# Side-chain swaps in a nanobody modelled against plasmid maintenance system killer

The target is plasmid maintenance system killer, from Bacillota.

Target sequence: MKLWENVYNNINPVDTYTQHGYNLIMIKSFADKETEKVYNQIFSKKLPQNIQKIALRKLIMIDNAKSVEDLRVPPANHLEQLQGDRNGQYSIRINDQYRICFLVIGQCDFCDVEIVDYH

Starting nanobody, numbered sequentially along the chain: QVQLVESGGGLVQAGGSLKVSCAASGRYFDVYSMAWFRQAPGKEREFVSGITDDGSTYYADSVKGRFTISRDNTKNTVSLQMDSLKPEDTAVYYCAAGNLELYGDRLYMIILYWGQGTQVTVSS

Computed backbone of the complex, before any changes:
């Protein structure tokens, strides 16, 4: 999937496309039940209400990524590779406090996907 | 895992109006930003208008003031009302679903799904 980028004050079309006919099942596992609930549009009583729609939007981005590098856009994702206790994992931000953390296996298998409180 | 189907295209005289609509099937419509792009013969596909999940709207300078984007989350549709049409508006109009995000002074669009397109022809 090519990502389309358009600058608000400098509209510059780039190639973008939806892949048809591919079986793109990118998220292979969740690290906890609450993340899986959010992915399935089931309200989580354990996570703040105000982050669950944003988290779902980010989970859908992960589910549609062809590689971890796709997640560098939009820049607000702040894609980073984690260190310490989560060494080898990646994260993208939901907000200043919450992130989605995950392992990447191969090009596009996202595993142990988890909404994490980073405060 | 979303299918997008445009409708409402056709032939219209310059100065006239036309409404194109896009029906989405699948889950998560209320989470997506929606957009319209167009492609004229021999030209690259260009952004026309976008609307976020919370209803913020964006327009290319060439259509601002003439086109109005709207969405109906209960019917899973996005529409583009096109007024004061010009021959330069002649194109195939594509519905798109994905993410629209303003970061700094730039609008970022990640398109996940495209429709098949609907032809709009504006005659002199």
């Amino acid at each position: 999937m090519k990502l389309w980028e358009n600058v608000y004050n400098n509209i510059n079309p780039v190639d973008t496309y939806t892949q048809h006919g591919y079986n793109l099942i990118m998220i292979k596992s969740f690290a906890d039940k609450e993340t899986e609930k959010v992915y399935n549009q089931i309200f989580s009583k354990k996570l703040p209400q105000n982050i669950q729609k944003i988290a779902l939007r980010k989970l859908i981005m992960i589910d549609n990524a062809k590689s971890v590098e796709d997640l560098r856009v939009p820049p607000a994702n702040h894609l980073e590779q984690l260190q310490g206790d989560r060494n080898g994992q990646y994260s993208i931000r939901i907000n200043d406090q919450y992130r989605i953390c995950f392992l990447v296996i191969g090009q596009c298998d996202f595993c142990d996907v988890e909404i994490v409180d980073y405060h | 895992q979303v299918q997008l189907v445009e409708s409402g295209g056709g032939l219209v005289q310059a100065g006239g109006s036309l409404k194109v609509s896009c029906a989405a099937s699948g889950r998560y419509f209320d989470v997506y930003s929606m957009a319209w792009f167009r492609q004229a013969p021999g030209k690259e596909r260009e952004f026309v208008s976008g609307i976020t999940d919370d209803g913020s709207t964006y327009y290319a300078d060439s259509v601002k003031g003439r086109f109005t984007i709207s969405r109906d989350n209960t019917k899973n549709t996005v529409s583009l009302q096109m007024d004061s049409l010009k021959p330069e508006d002649t194109a195939v109009y594509y519905c798109a679903a994905g993410n629209l995000e303003l970061y700094g002074d730039r609008l970022y669009m990640i398109i996940l799904y495209w429709g098949q397109g609907t032809q709009v022809t504006v005659s002199s």

All structures and binding outcomes here come from computation, not measurement.

## 1. Y113I

Y113I leaves predicted binding about the same, and the starting design remains the incumbent. Tyr113 in CDR3 hydrogen-bonds to target Asn64, whereas isoleucine only grazes target Tyr17 in a shifted pose. That hydrogen bond appears dispensable at this stage.

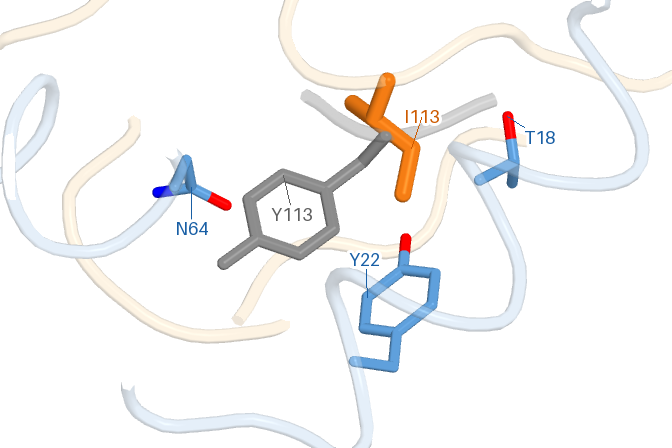
Y113I near target Thr18, Tyr22 and Asn64, with the old side chain in gray, the new one in orange and target residues in blue. In every panel, a dashed line is a polar contact in that particular model; the text follows the consensus of the predictions, so the two can differ.

## 2. V31Q

V31Q underperforms in silico and is dropped. Val31 in CDR1 rests against target Leu56 and Arg57, but with glutamine the model cannot place the nanobody reliably. A longer, polar side chain may fit this helix surface less well than compact valine.

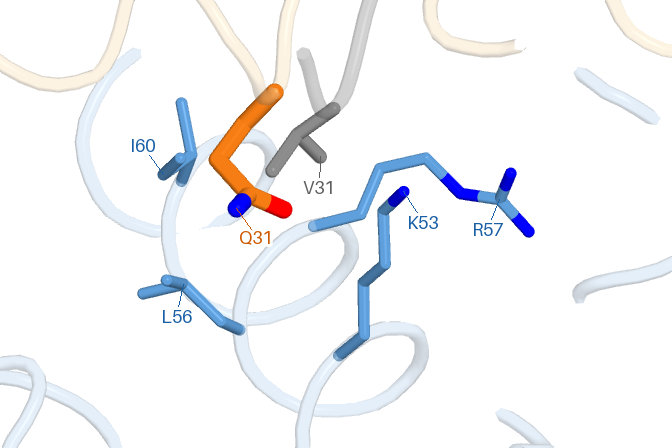
V31Q with target Lys53, Leu56, Arg57 and Ile60.

## 3. Y103L

The model rates Y103L as less likely to bind, so tyrosine stays. This CDR3 residue lies against target Pro75 and Ala76, and the leucine candidate has no dependable pose. Aromatic rings stack well on proline, which may explain why hydrophobicity alone falls short.

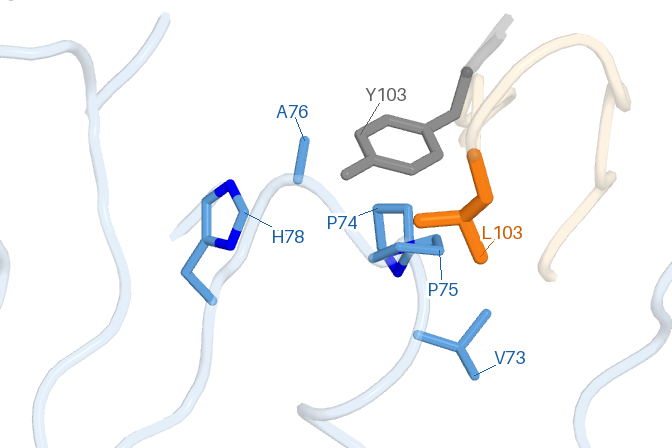
Y103L, laid onto the earlier design's pose, with target Pro74, Pro75 and Ala76.

## 4. I111H

I111H is predicted to weaken binding and is not kept. Ile111 in CDR3 has no consistent contact with the target, yet histidine leaves the pose uncertain. The contacts offer no explanation, though a more polar residue might disturb the loop's own packing.

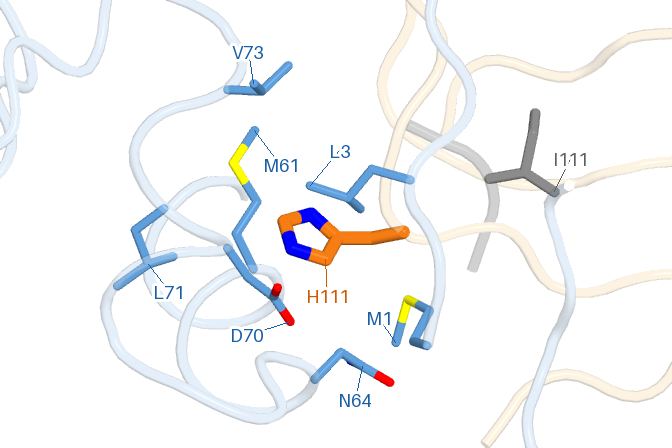
I111H, laid onto the earlier design's pose, with target Met61, Asn64 and Val73.

## 5. L112F

L112F outperforms the starting design in silico and becomes the incumbent. Leu112 in CDR3 touches target Asn64, while phenylalanine also reaches Ile60 and Met61 on the same helix. The pose shifts, bringing binder Val31 against Ile60 too. The larger ring probably covers hydrophobic surface that leucine leaves exposed.

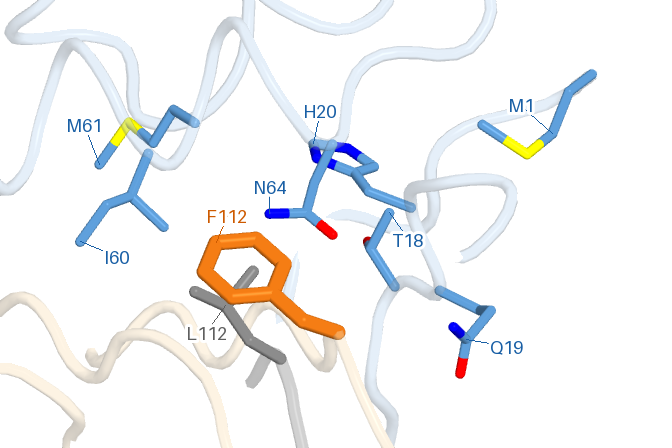
L112F with target Ile60, Met61 and Asn64.

## 6. Y28N

With Y28N, the nanobody is expected to be a weaker binder, and the swap is discarded. Tyr28 in CDR1 hydrogen-bonds to the backbone of target Tyr39 and lies against Gln41, Leu56 and Ile60. Asparagine still touches Ile60 and Gln41, hydrogen-bonding to the latter, but loses Tyr39 and Leu56. The pose moves and binder Leu107 meets target Trp4, apparently too little to replace tyrosine's reach.

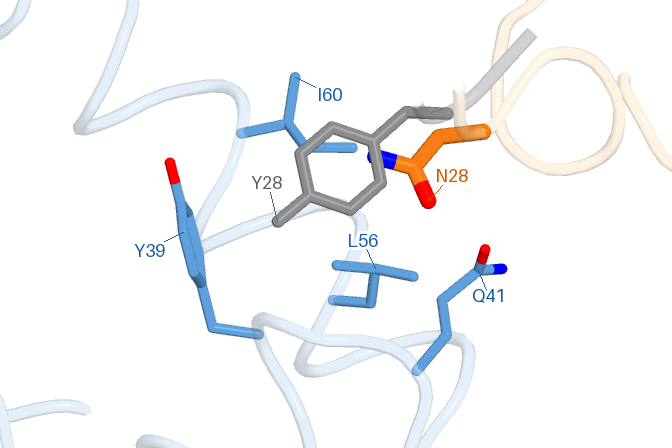
Y28N with target Tyr39, Gln41, Leu56 and Ile60.

## 7. R27F

R27F underperforms the incumbent in silico and is set aside. Arg27 in CDR1 hydrogen-bonds to target Asn40, whereas phenylalanine finds no lasting partner. In the altered pose, binder Val31 gains target Lys53, but binder Tyr28 loses both its bond to the Tyr39 backbone and its contact with Ile60. Arginine may therefore help hold its neighbour in place.

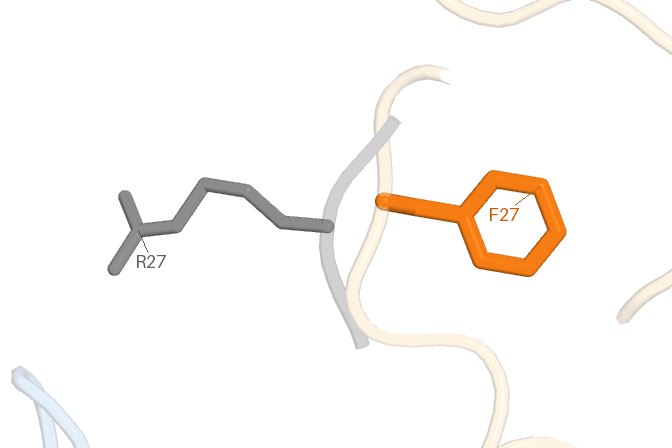
R27F, with the old binder laid onto the new pose and no target residue close enough to draw.

## 8. Y59V+E101D

Predicted binding is essentially unchanged by Y59V+E101D, and the incumbent stands. Neither tyrosine nor valine at CDR2 position 59 engages the target consistently. In CDR3, Asp101 touches target Pro74 as glutamate does. The pose shifts and binder Asn99 loses contact with target Arg57, at no evident net cost.

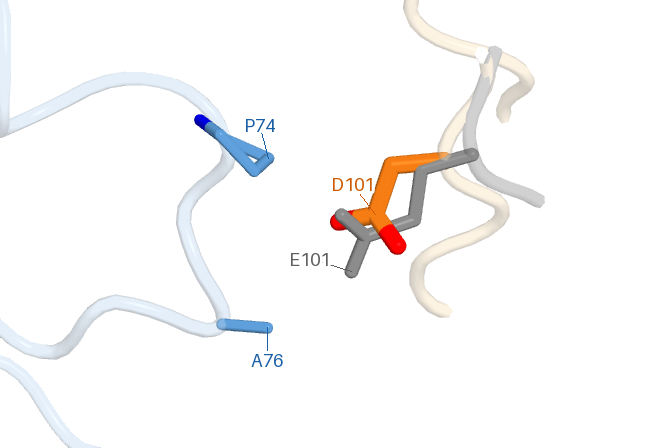
E101D, with the old binder laid onto the new pose, beside target Pro74 and Ala76.

## 9. E101D

E101D alone performs on a par with the incumbent in silico and is not adopted. The shorter acid preserves both the negative charge and the contact with target Pro74. Taken with the previous candidate, this suggests that Y59V is also roughly neutral.

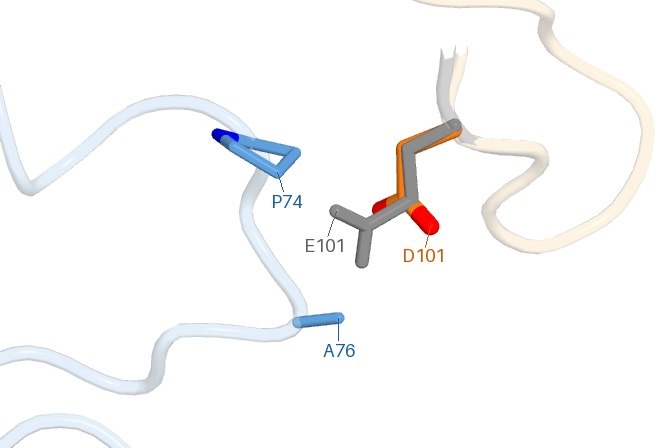
E101D beside target Pro74 and Ala76, with the old binder laid onto the new pose.

## 10. Y59L+I111F

Y59L+I111F is predicted to strengthen binding, and both swaps pass into the incumbent. Leu59 in CDR2 brushes target Leu3 and Trp4, where tyrosine has no regular contact. Phe111 in CDR3, like isoleucine, has no stable target partner. These sparse contacts do not explain the gain, and neither swap can be credited separately.

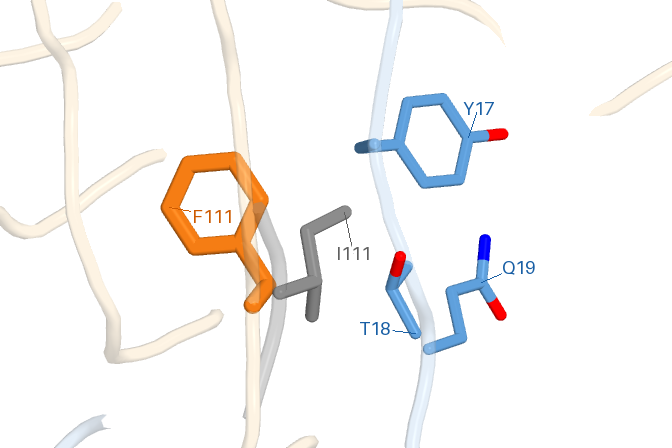
I111F with target Tyr17, Thr18 and Gln19.

## 11. D53P

D53P makes the nanobody less likely to bind, by the model, so aspartate is retained. Asp53 in CDR2 sits against target Lys53 and forms salt bridges with it and Arg57. Proline merely skims Arg57. As the pose moves, binder Asp30 loses its backbone hydrogen bond to Lys53, and binder Ile110 leaves target Pro74. Removing an acid from this basic patch is a likely cause, and proline may also distort the loop.

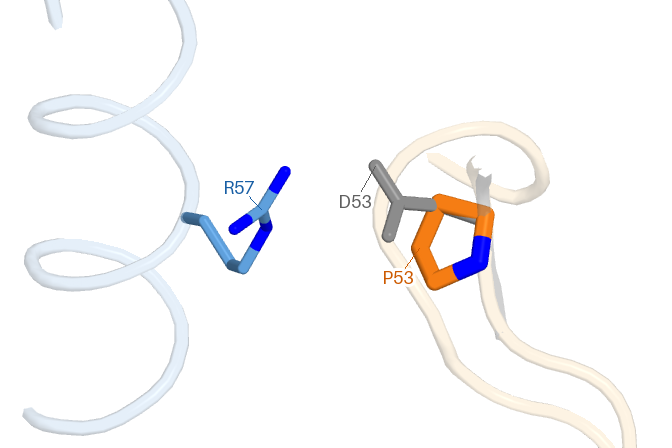
D53P, with the old binder laid onto the new pose, near target Arg57.

## 12. M109K

M109K is expected to give a stronger binder and is carried forward. Met109 in CDR3 touches target Asn6 in the starting design, but by now has no persistent contact, and lysine adds none. The pose shifts and binder Val31 loses target Ile60. The contacts leave the gain unexplained, although lysine would suit a solvent-facing position.

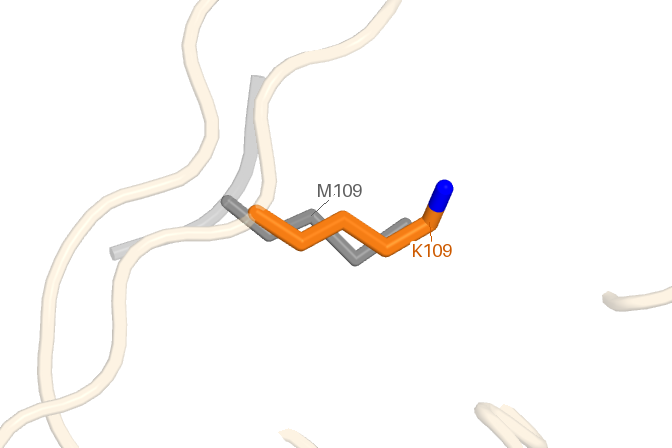
M109K, with the old binder laid onto the new pose and no target residue near enough to show.

## 13. N99F

N99F outperforms the incumbent by a wide margin in silico and replaces it. Asn99 in CDR3 touches target Met61, whereas phenylalanine spans Arg57, Ile60 and Met61. The ring plausibly buries the hydrophobic surface that binder Phe112 also covers, along with the aliphatic stem of Arg57.

The pose adjusts as well. Target Arg57 gives up its contact with binder Val31 and its salt bridge with binder Asp53, pairing instead with binder Glu101. Binder Arg27 gains a hydrogen bond to the backbone of target Tyr39.

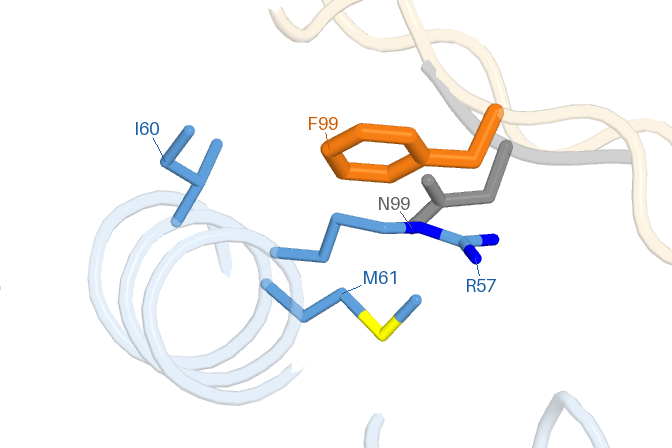
N99F with target Arg57, Ile60 and Met61.

## 14. I110D

Binding is predicted to weaken with I110D, which is not kept. Ile110 in CDR3 nestles against target Val73 and Pro74, while aspartate makes only glancing contact with Val73. This nonpolar loop surface probably offers a carboxylate nothing in return for shedding its water.

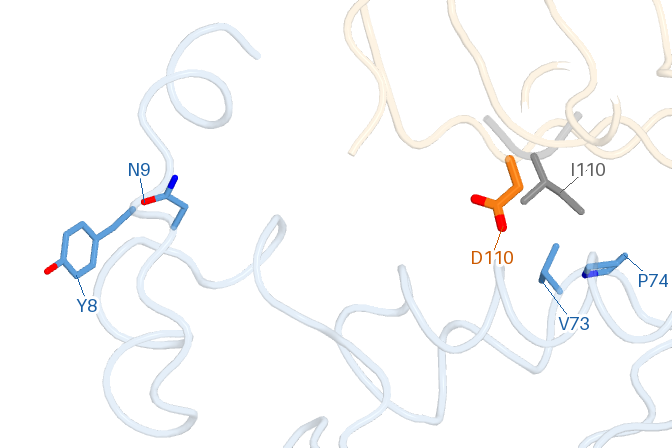
I110D with target Tyr8, Asn9, Val73 and Pro74.

## 15. F111Y

The F111Y candidate underperforms in silico, so phenylalanine remains. In the incumbent, Phe111 of CDR3 lightly touches target Tyr8 and Ile11, while tyrosine grazes Pro13, Asp15 and Thr16 in a shifted pose. Binder Leu107 gains target Trp4, but binder Asp30 loses its backbone bond to target Lys53, and framework Trp114 leaves target Ile11. Together with the histidine result, this hints that position 111 tolerates polar groups poorly.

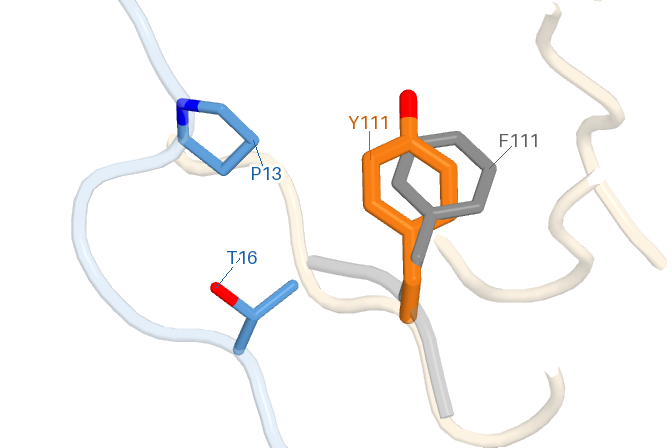
F111Y, with the old binder laid onto the new pose, near target Pro13 and Thr16.

## 16. Y28F+Y108T

By the model, Y28F+Y108T is less likely to bind, and neither swap is retained. Phe28 in CDR1 still lies against target Tyr39, Gln41, Leu56 and Ile60, but lacks the hydroxyl for bonding to the Tyr39 backbone. In CDR3, Tyr108 covers target Val73 and Pro75, whereas threonine only brushes Val73 and Pro74.

Elsewhere, binder Val31 and Tyr113 gain packing against target Ile60 and Asn64, respectively. However, binder Asp30 loses its backbone bond to target Lys53, binder Asp53 no longer rests against that lysine, and binder Tyr103 leaves target Pro75. Either swap, or both, could be responsible.

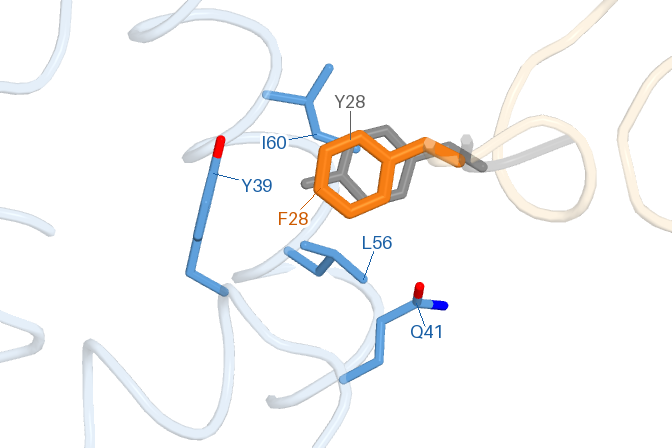
Y28F with target Tyr39, Gln41, Leu56 and Ile60.

## The final design and what the predictions favor

Candidate 13 is the best overall, carrying Y59L+N99F+M109K+I111F+L112F. It is expected to be a far stronger binder than the starting design, and its interface is modelled with confidence.

Final sequence: QVQLVESGGGLVQAGGSLKVSCAASGRYFDVYSMAWFRQAPGKEREFVSGITDDGSTYLADSVKGRFTISRDNTKNTVSLQMDSLKPEDTAVYYCAAGFLELYGDRLYKIFFYWGQGTQVTVSS

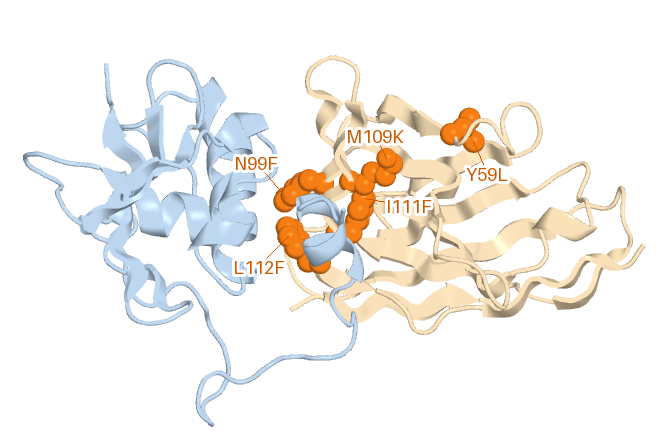
The whole final complex, with the target in pale blue, the binder in pale orange and side chains that differ from the start as orange spheres.

Above all, the predictions favor aromatic bulk against the target helix bearing Arg57, Ile60, Met61 and Asn64, supplied by phenylalanines at binder positions 99 and 112. On the target's Val73 to Ala76 stretch, they favor hydrophobic Ile110 and aromatic Tyr103, with Tyr108 probably helping.

In CDR1, the preferred side chains are a compact valine at 31, and Arg27 and Tyr28 for hydrogen bonding around target Tyr39 and Asn40. Acids suit the target's basic residues: binder Asp53 pairs with Lys53, and binder Glu101 with Arg57. Aspartate is tolerated at 101, but is tested only before that salt bridge appears. Binder Arg106 pairs with target Glu5, and binder Trp114 engages target Ile11 and Pro13, though neither position is varied. Lysine at 109 and the Leu59 and Phe111 pair are favored for reasons the contacts do not reveal.

The modelled results argue against shrinking Tyr28 or Tyr103, removing the charged side chains at 27 or 53, and placing glutamine at 31, an acid at 110 or a polar ring at 111.